Changing an antibody Fv against a cytochrome b5 domain

A leucine on one of the target's helices sat amid the starting contacts, touched by both CDR-H2 and CDR-H3 of the antibody. The target was a cytochrome b5 heme-binding domain-containing protein from Alveolata. All structures and binding effects described here were computed, and none was measured.

Target sequence: MSQKSYTAAEVAAHNAEGDCWVIIGDEVYDVTEFLPDHPGGKKAILLFAGKDATEEFDMLHERRVIKKYAPKAHKGKLAKGDERFVDKWLLSLRFISLAASTFYI

Starting Fv: VH: QVQLQESGPGLVAPSQSLSITCTVSGFPFAGLSANWVRQPPGKGLEWLGMITEYDKTIYNSALKSRLSISKDNSKSQVFLKMNSLHTDDTARYYCARMKDFGFDYWGQGTTVTVSS VL: DIVLTQSPASLSASVGETVTITCRASGNVDLFLAWYQQKQGKSPQLLVYYISELADGVPSRFSGSGSGTQYSLKINSLQPDDFGSYYCQHPLGVQTFGGGTKLEIK

The two are predicted to dock like this:
Amino acid sequence: MSQKSYTAAEVAAHNAEGDCWVIIGDEVYDVTEFLPDHPGGKKAILLFAGKDATEEFDMLHERRVIKKYAPKAHKGKLAKGDERFVDKWLLSLRFISLAASTFYI
Amino acid sequence: QVQLQESGPGLVAPSQSLSITCTVSGFPFAGLSANWVRQPPGKGLEWLGMITEYDKTIYNSALKSRLSISKDNSKSQVFLKMNSLHTDDTARYYCARMKDFGFDYWGQGTTVTVSS
Amino acid sequence: DIVLTQSPASLSASVGETVTITCRASGNVDLFLAWYQQKQGKSPQLLVYYISELADGVPSRFSGSGSGTQYSLKINSLQPDDFGSYYCQHPLGVQTFGGGTKLEIK
């Protein structure tokens, strides 16, 4: 059911290869089972595990490809409650997270 | 094993169009993210453009008015077309696969000389 | 568009030495920085992606590092087979390569 809402903090908890969610636009996706089938490589998606991948996704894909190639991935919407505060935190966390990912090796 | 092979015209006159074909094997072609890169003699690498695994195209900003990239899934081929050639377009032209934001397989390249 | 400036443009070094090649980006490239080796007359080969991940089959004497706008490729214990040209790349959006560094073995 695509009516559920998730906070950015809830999405961030799903940040591993065995449990991988991403934010694209204002939608939340569980891409865990899609990772092995991603033709561009699973590490390309894992870079955004638990994070907002909107900008990078939109550079490479139209949104309609999700429904075509990963139709069961949709979980719901990104929550609207404290979204202004969460958006600021997501932006800061995105910059921090990208910098910190170099130690993931 | 993934293989890419470029095929092009060799010699082309200025103002004409260049067409190069990249033939791909050893990888599910529909999932290919393909890039075109050129290298003028004695010079560095210049990215020309790409077609993503889901058919989006992105081009070098300075060249985009002259470039077209397409693919034919039934032939496992990617195509580069460049219009209005100049002698400065003389280069070795490569196709390359992108995976995990790295070009992990390259073709051997094909040399195109633009000369009167 | 991101502009990548490599330095030095060329360098000579002896077998067994450690060398470092740098790549300065005109803006923050985040994790999207790759390195390639090109031996004379050959196609480029991927060495490093995501700043510091070694591609399959690349010896551990190669290493990538950096953040923000400053990036480096380090080659420990230089071997004769390492001579050639090296390129950094920003492989996202409108992609760009650095101008290259030619490594010559003394």

HC and LC mark the antibody's heavy and light chains, each numbered sequentially. Every variant was built on the current lead and compared with it, beginning with the starting Fv.

The first variant was HC Tyr54→Leu / LC Leu31→Lys. The CDR-H2 tyrosine lay against target Pro39, His61, Val65 and Tyr69, and the CDR-L1 leucine against target Leu47 and Leu98. Predicted binding was essentially unchanged, so neither change was kept. In a shifted pose, HC Leu54 held only target Val65 and LC Lys31 only target Leu47. A new hydrogen bond from HC Glu53 to target His61 may have offset the lost packing.

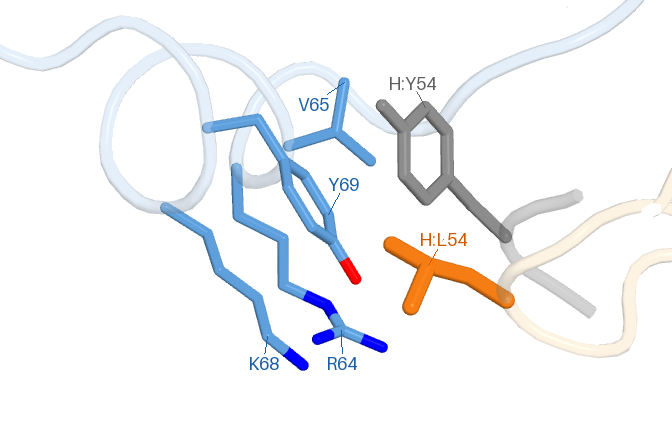
HC Tyr54→Leu near target Arg64, Val65, Lys68 and Tyr69, with the old side chain gray, the new one orange and target residues blue. Only one of the repeated predictions is pictured each time, with dashes for its possible hydrogen bonds; the text goes by what most predictions agree on, which may be fewer bonds.

Next came HC Thr52→Val / HC Tyr54→Phe / HC Phe101→Ser / LC Tyr49→Arg. Besides the Tyr54 contacts, this involved Thr52's hydrogen bond to the target Leu60 backbone, Phe101's packing against target Ala44 and Leu60, and framework Tyr49's hydrogen bond to target Lys43. The variant came out about level in the prediction and was set aside. Val52, Ser101 and Arg49 made little or no contact, while Phe54 moved to target Arg64, Val65 and Lys68. The shifted pose gave HC Glu53 a salt bridge to target Lys68 and a hydrogen bond to target Tyr69, possibly compensating.

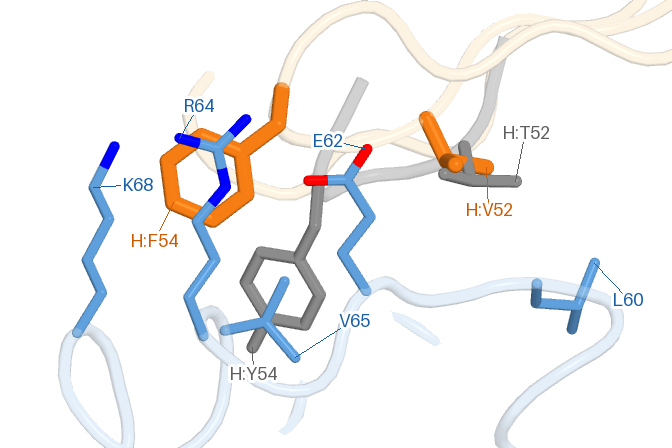
HC Tyr54→Phe / HC Thr52→Val with target Leu60, Glu62, Arg64, Val65 and Lys68.

HC Gly31→Asn / HC Met50→Leu / LC Glu53→Thr / LC Gly93→Leu replaced residues that only grazed target Pro39, Leu60, Lys43 and Met59, respectively. Predicted binding was reduced. The complex could not be modelled reliably, so the cause stayed open, though replacing glycines can crowd or strain a loop.

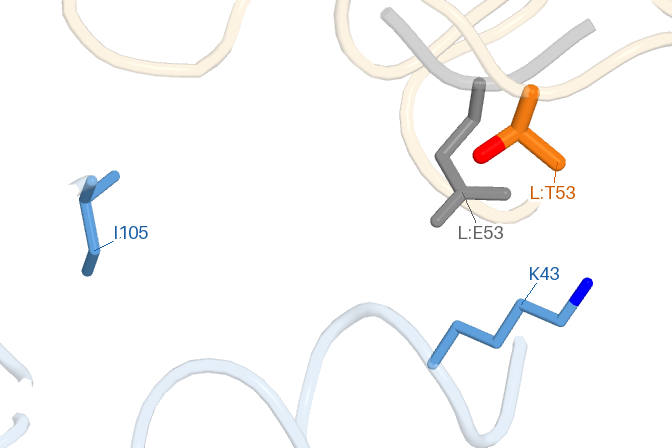
LC Glu53→Thr with target Lys43 and Ile105.

The following variant was HC Phe27→Tyr / HC Tyr54→Phe / LC Asp30→Glu / LC Glu53→Asn. Phe27 brushed target Pro39, Tyr54 had its original contacts, Asp30 sat near the like charge of target Glu56, and Glu53 skimmed target Lys43. The prediction hardly moved, and the current lead stayed. Tyr27 gained a hydrogen bond to the target Pro39 backbone, but Phe54 lost touch with that proline and Glu30 remained near the target's acid, so small effects may have cancelled.

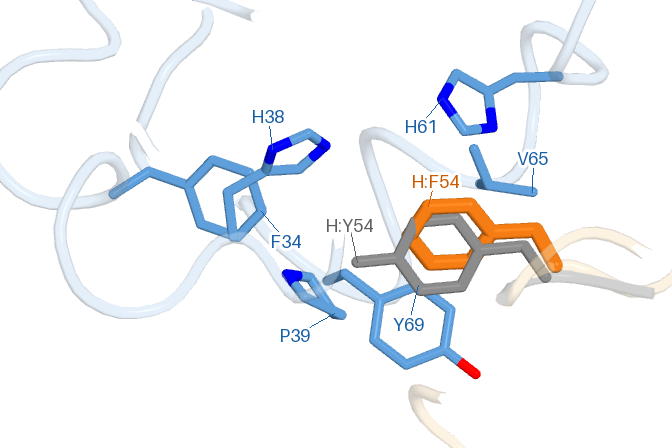
HC Tyr54→Phe with target Phe34, His38, Pro39, His61, Val65 and Tyr69.

LC Leu92→Met changed a CDR-L3 residue resting on target Met59. Predicted binding was about the same, and the leucine was retained. Methionine also reached target Glu56, while LC Leu31 lost target Leu98. Either flexible nonpolar side chain seemed adequate here.

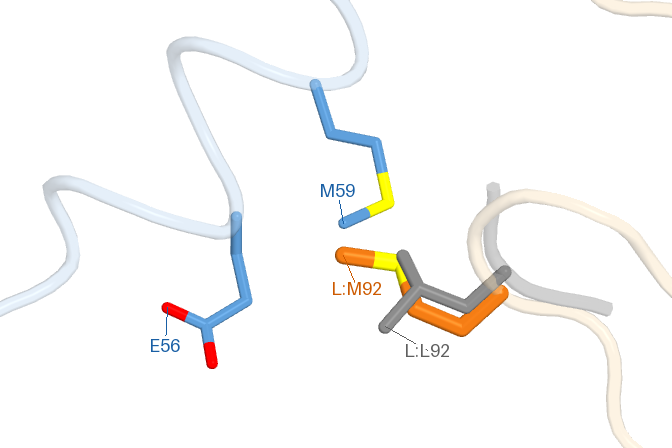
LC Leu92→Met beside target Glu56 and Met59.

In HC Asp100→Thr / HC Phe101→Asp / LC Phe32→Tyr / LC Ser52→Asn, Asp100 had been hydrogen bonded to the backbone of target Gly40, Lys43 and Ala44. Phe101 touched target Ala44 and Leu60, Phe32 touched target Leu47, and Ser52 was just within reach of target Thr102. This variant fell far behind in the prediction, with no dependable binding geometry. An acid suits the backbone NH groups at the start of a helix but is costly against nonpolar surface, so the CDR-H3 changes were plausible causes, though neither was isolated.

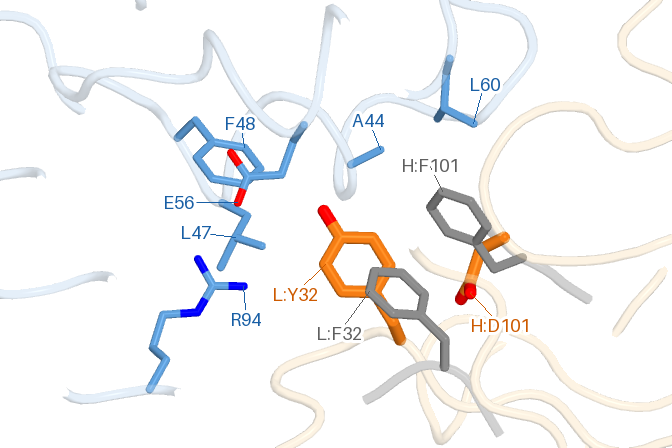
LC Phe32→Tyr / HC Phe101→Asp with target Ala44, Leu47, Phe48, Glu56, Leu60 and Arg94.

Then came HC Ile58→Lys / HC Met98→Leu / HC Lys99→Tyr / LC Phe32→Leu. Ile58 grazed target Met59 and Leu60, Met98 had no lasting contact, Lys99 lay on target Gly41, and Phe32 on target Leu47. Predicted binding improved, and this became the current lead. In a shifted pose, Tyr99 covered target Pro39, Gly40 and Gly41, and Lys58 rested on target Met59. Leu98 and Leu32 made only faint contact, while HC Asp100 added a hydrogen bond to the target Lys42 backbone. A flat ring suits an exposed proline and glycine loop, but the credit belonged to the whole set.

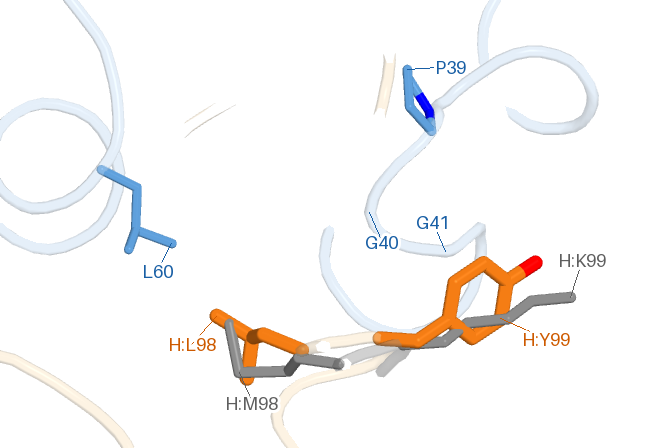
HC Lys99→Tyr / HC Met98→Leu with target Pro39, Gly40, Gly41 and Leu60.

HC Tyr54→Phe / HC Lys58→Ile / HC Tyr99→Lys / LC Leu92→Phe included two reversions. Tyr54 now touched target Val65 and Tyr69, Lys58 and Tyr99 sat as just described, and Leu92 touched target Glu56, Met59 and Leu60. The variant came out behind in the prediction. Phe54 and Ile58 kept the same partners, but Lys99 gave up target Pro39, Phe92 traded target Leu60 for Glu55, and HC Asp100 lost its newest hydrogen bond. That was consistent with Tyr99 helping, without proving it.

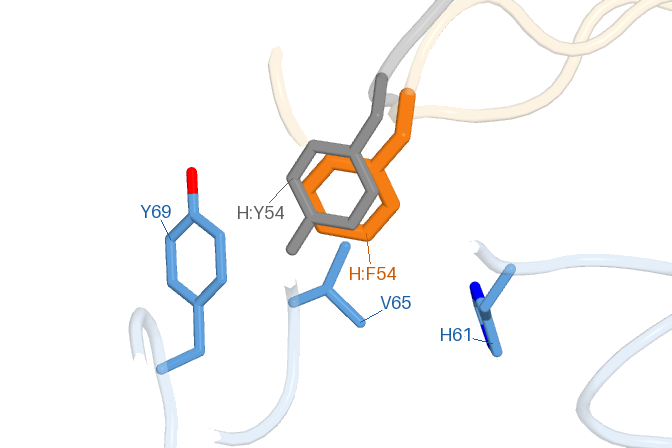
HC Tyr54→Phe with target His61, Val65 and Tyr69.

HC Gly31→Val added a side chain where CDR-H1 skimmed target Pro39. It made no real difference to predicted binding and was not kept. Valine settled against the proline, as did HC Glu53 and Tyr54, so more contact there was apparently not enough.

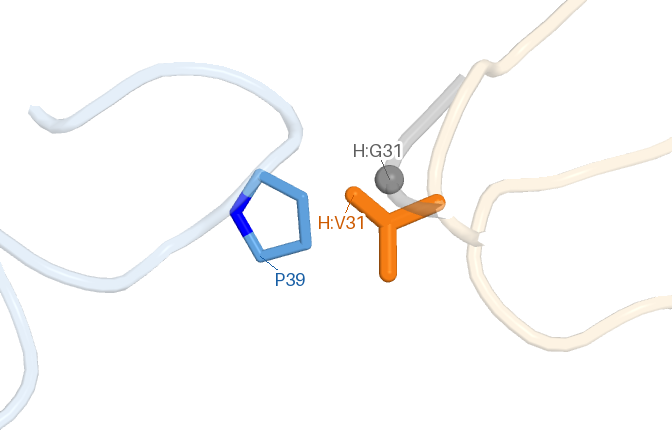
HC Gly31→Val beside target Pro39.

HC Lys56→Arg / HC Gly102→Ile followed. Lys56 hydrogen bonded to the target Asp58 backbone and leaned on target His61, while Gly102 had no stable partner. The pair came out ahead in the prediction and was carried forward. Arg56 bonded to the backbone of both target residues, as its branched, donor-rich tip allows. Ile102 made no stable target contact, though it may have shaped CDR-H3, so either change could have contributed.

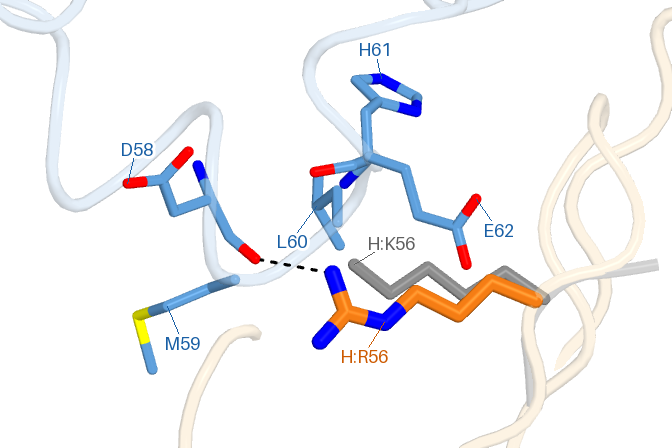
HC Lys56→Arg with target Asp58, Met59, Leu60, His61 and Glu62.

LC Asn28→Gln lengthened a CDR-L1 residue that brushed target Ser97. Predicted binding was effectively unchanged, and asparagine stayed. Glutamine found no lasting partner, suggesting that the old contact was worth little.

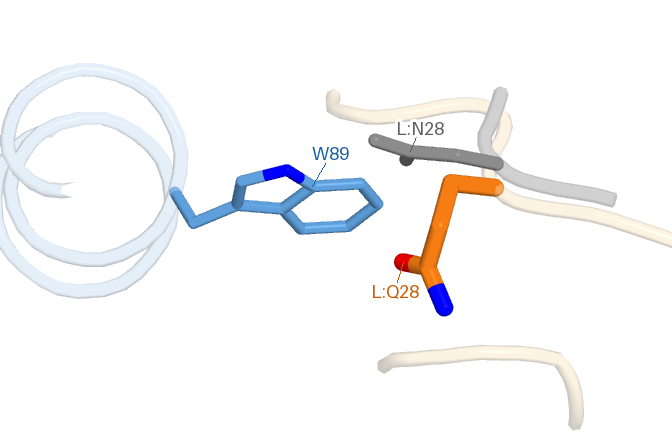
LC Asn28→Gln with target Trp89.

LC Tyr49→Glu replaced the framework residue hydrogen bonded to target Lys43. The prediction was about even, leaving the current lead in place. Glu49 did not engage the target, but LC Glu53 formed a salt bridge with that lysine, perhaps standing in for the lost bond.

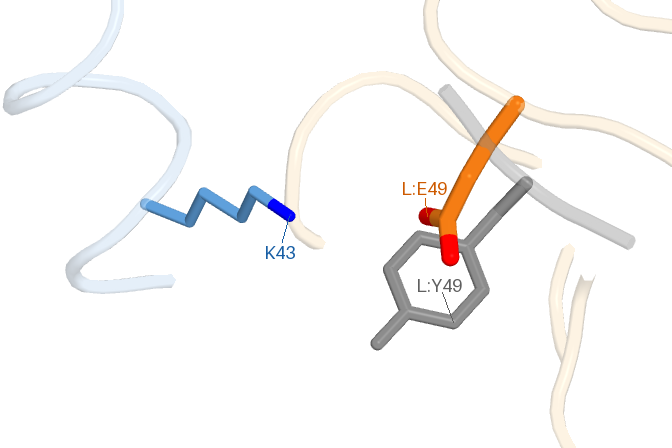
LC Tyr49→Glu near target Lys43.

LC Asp30→Glu concerned an acid lying close to target Glu55 and Glu56. Predicted binding again held steady, and the change was dropped. Glutamate only grazed target Glu56, and since it kept the negative charge, this did not test whether removing that charge would help.

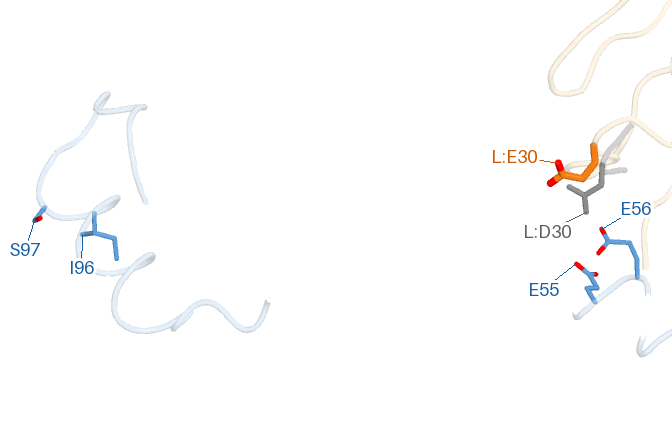
LC Asp30→Glu with target Glu55, Glu56, Ile96 and Ser97.

HC Phe101→Tyr added a hydroxyl to the ring nestled among target Ala44, Phe48 and Leu60. Predicted binding was sharply reduced, and no trustworthy pose emerged. The hydroxyl probably lacked room or a polar partner in this nonpolar pocket. Serine had been tolerated here, among other changes and in a shifted pose, so overfilling the pocket may have cost more than vacating it.

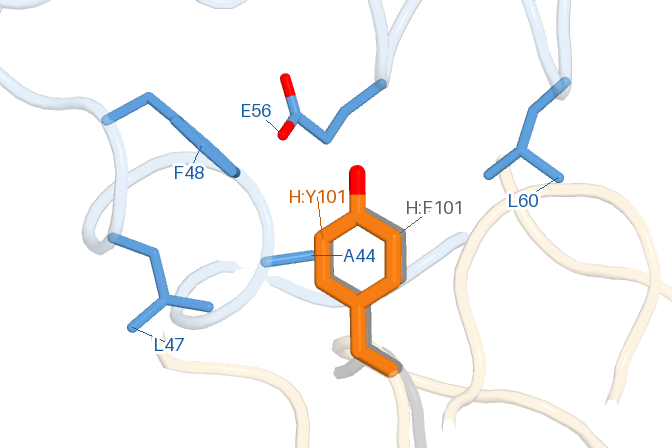
HC Phe101→Tyr laid onto the earlier pose, with target Ala44, Leu47, Phe48, Glu56 and Leu60.

HC Ser33→Ile changed a CDR-H1 residue that had no consistent target contact. It came out far ahead in the prediction and became the current lead. Isoleucine pressed against target Leu60, and the pose shifted. HC Thr52 regained its hydrogen bond to that leucine's backbone, and the HC Gly31 backbone bonded to target Tyr69, while HC Tyr54 left target His61 and Tyr69. The branched nonpolar side chain likely filled a gap beside the leucine and reseated the neighboring loops.

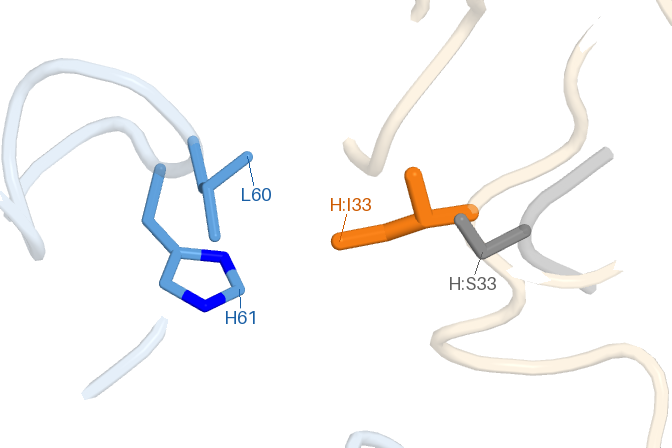
HC Ser33→Ile with target Leu60 and His61.

LC Asn28→Asp put a charge on a residue now grazing target Phe95. Predicted binding was reduced. Aspartate made no lasting contact. Across the interface, HC Glu53 moved to target His61, losing its bonds to target Lys68 and Tyr69, and HC Gly31 also lost target Tyr69. The local contacts did not explain these distant losses.

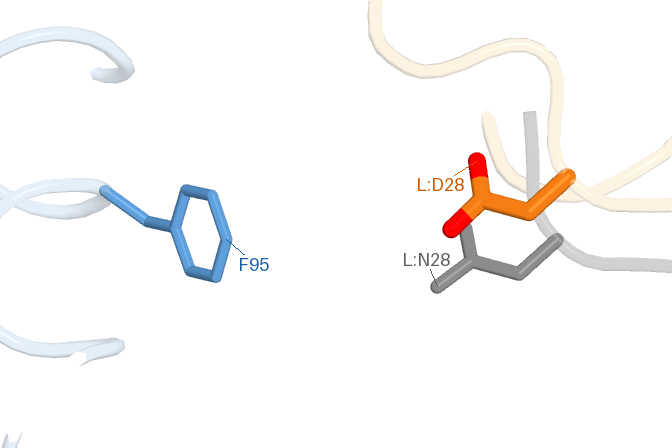
LC Asn28→Asp near target Phe95.

The best design overall carried HC Ser33→Ile / HC Lys56→Arg / HC Ile58→Lys / HC Met98→Leu / HC Lys99→Tyr / HC Gly102→Ile / LC Phe32→Leu. Its predicted binding was greatly improved over the start, with a confidently modelled interface.

Final Fv: VH: QVQLQESGPGLVAPSQSLSITCTVSGFPFAGLIANWVRQPPGKGLEWLGMITEYDRTKYNSALKSRLSISKDNSKSQVFLKMNSLHTDDTARYYCARLYDFIFDYWGQGTTVTVSS VL: DIVLTQSPASLSASVGETVTITCRASGNVDLLLAWYQQKQGKSPQLLVYYISELADGVPSRFSGSGSGTQYSLKINSLQPDDFGSYYCQHPLGVQTFGGGTKLEIK

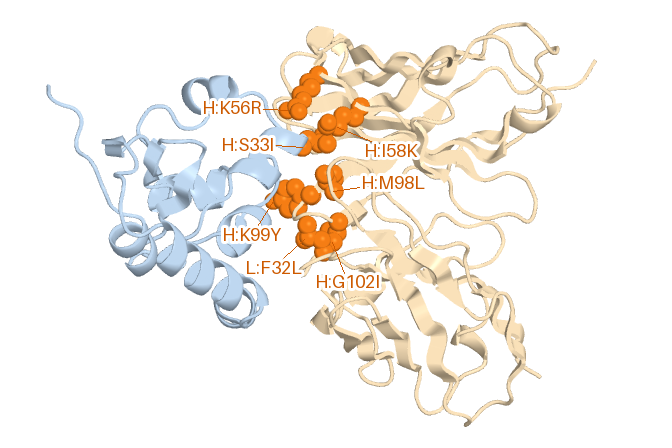
The final complex, with the target pale blue, the binder pale orange and side chains that differ from the start as orange spheres.

The predictions favored nonpolar side chains around target Leu60, above all isoleucine at HC 33, alongside HC Met50, Leu98 and Phe101. That phenylalanine also filled the pocket formed by target Ala44, Leu47 and Phe48. The best model had an aromatic ring at HC 99 over target Pro39 to Gly41, and an acid at HC 100 meeting the backbone of target Lys42 to Ala44. It also placed hydrogen bond donors at HC 52 and 56 along the backbone of target Asp58 to His61, and an acid at HC 53 by target Lys68 and Tyr69. Support for these came from contacts and combined changes.

HC 54 and LC 30, 49 and 92 tolerated some substitution without predicted gain. The predictions argued against tyrosine at HC 101, aspartate at LC 28 and, less directly, replacing HC Asp100 and Phe101 together.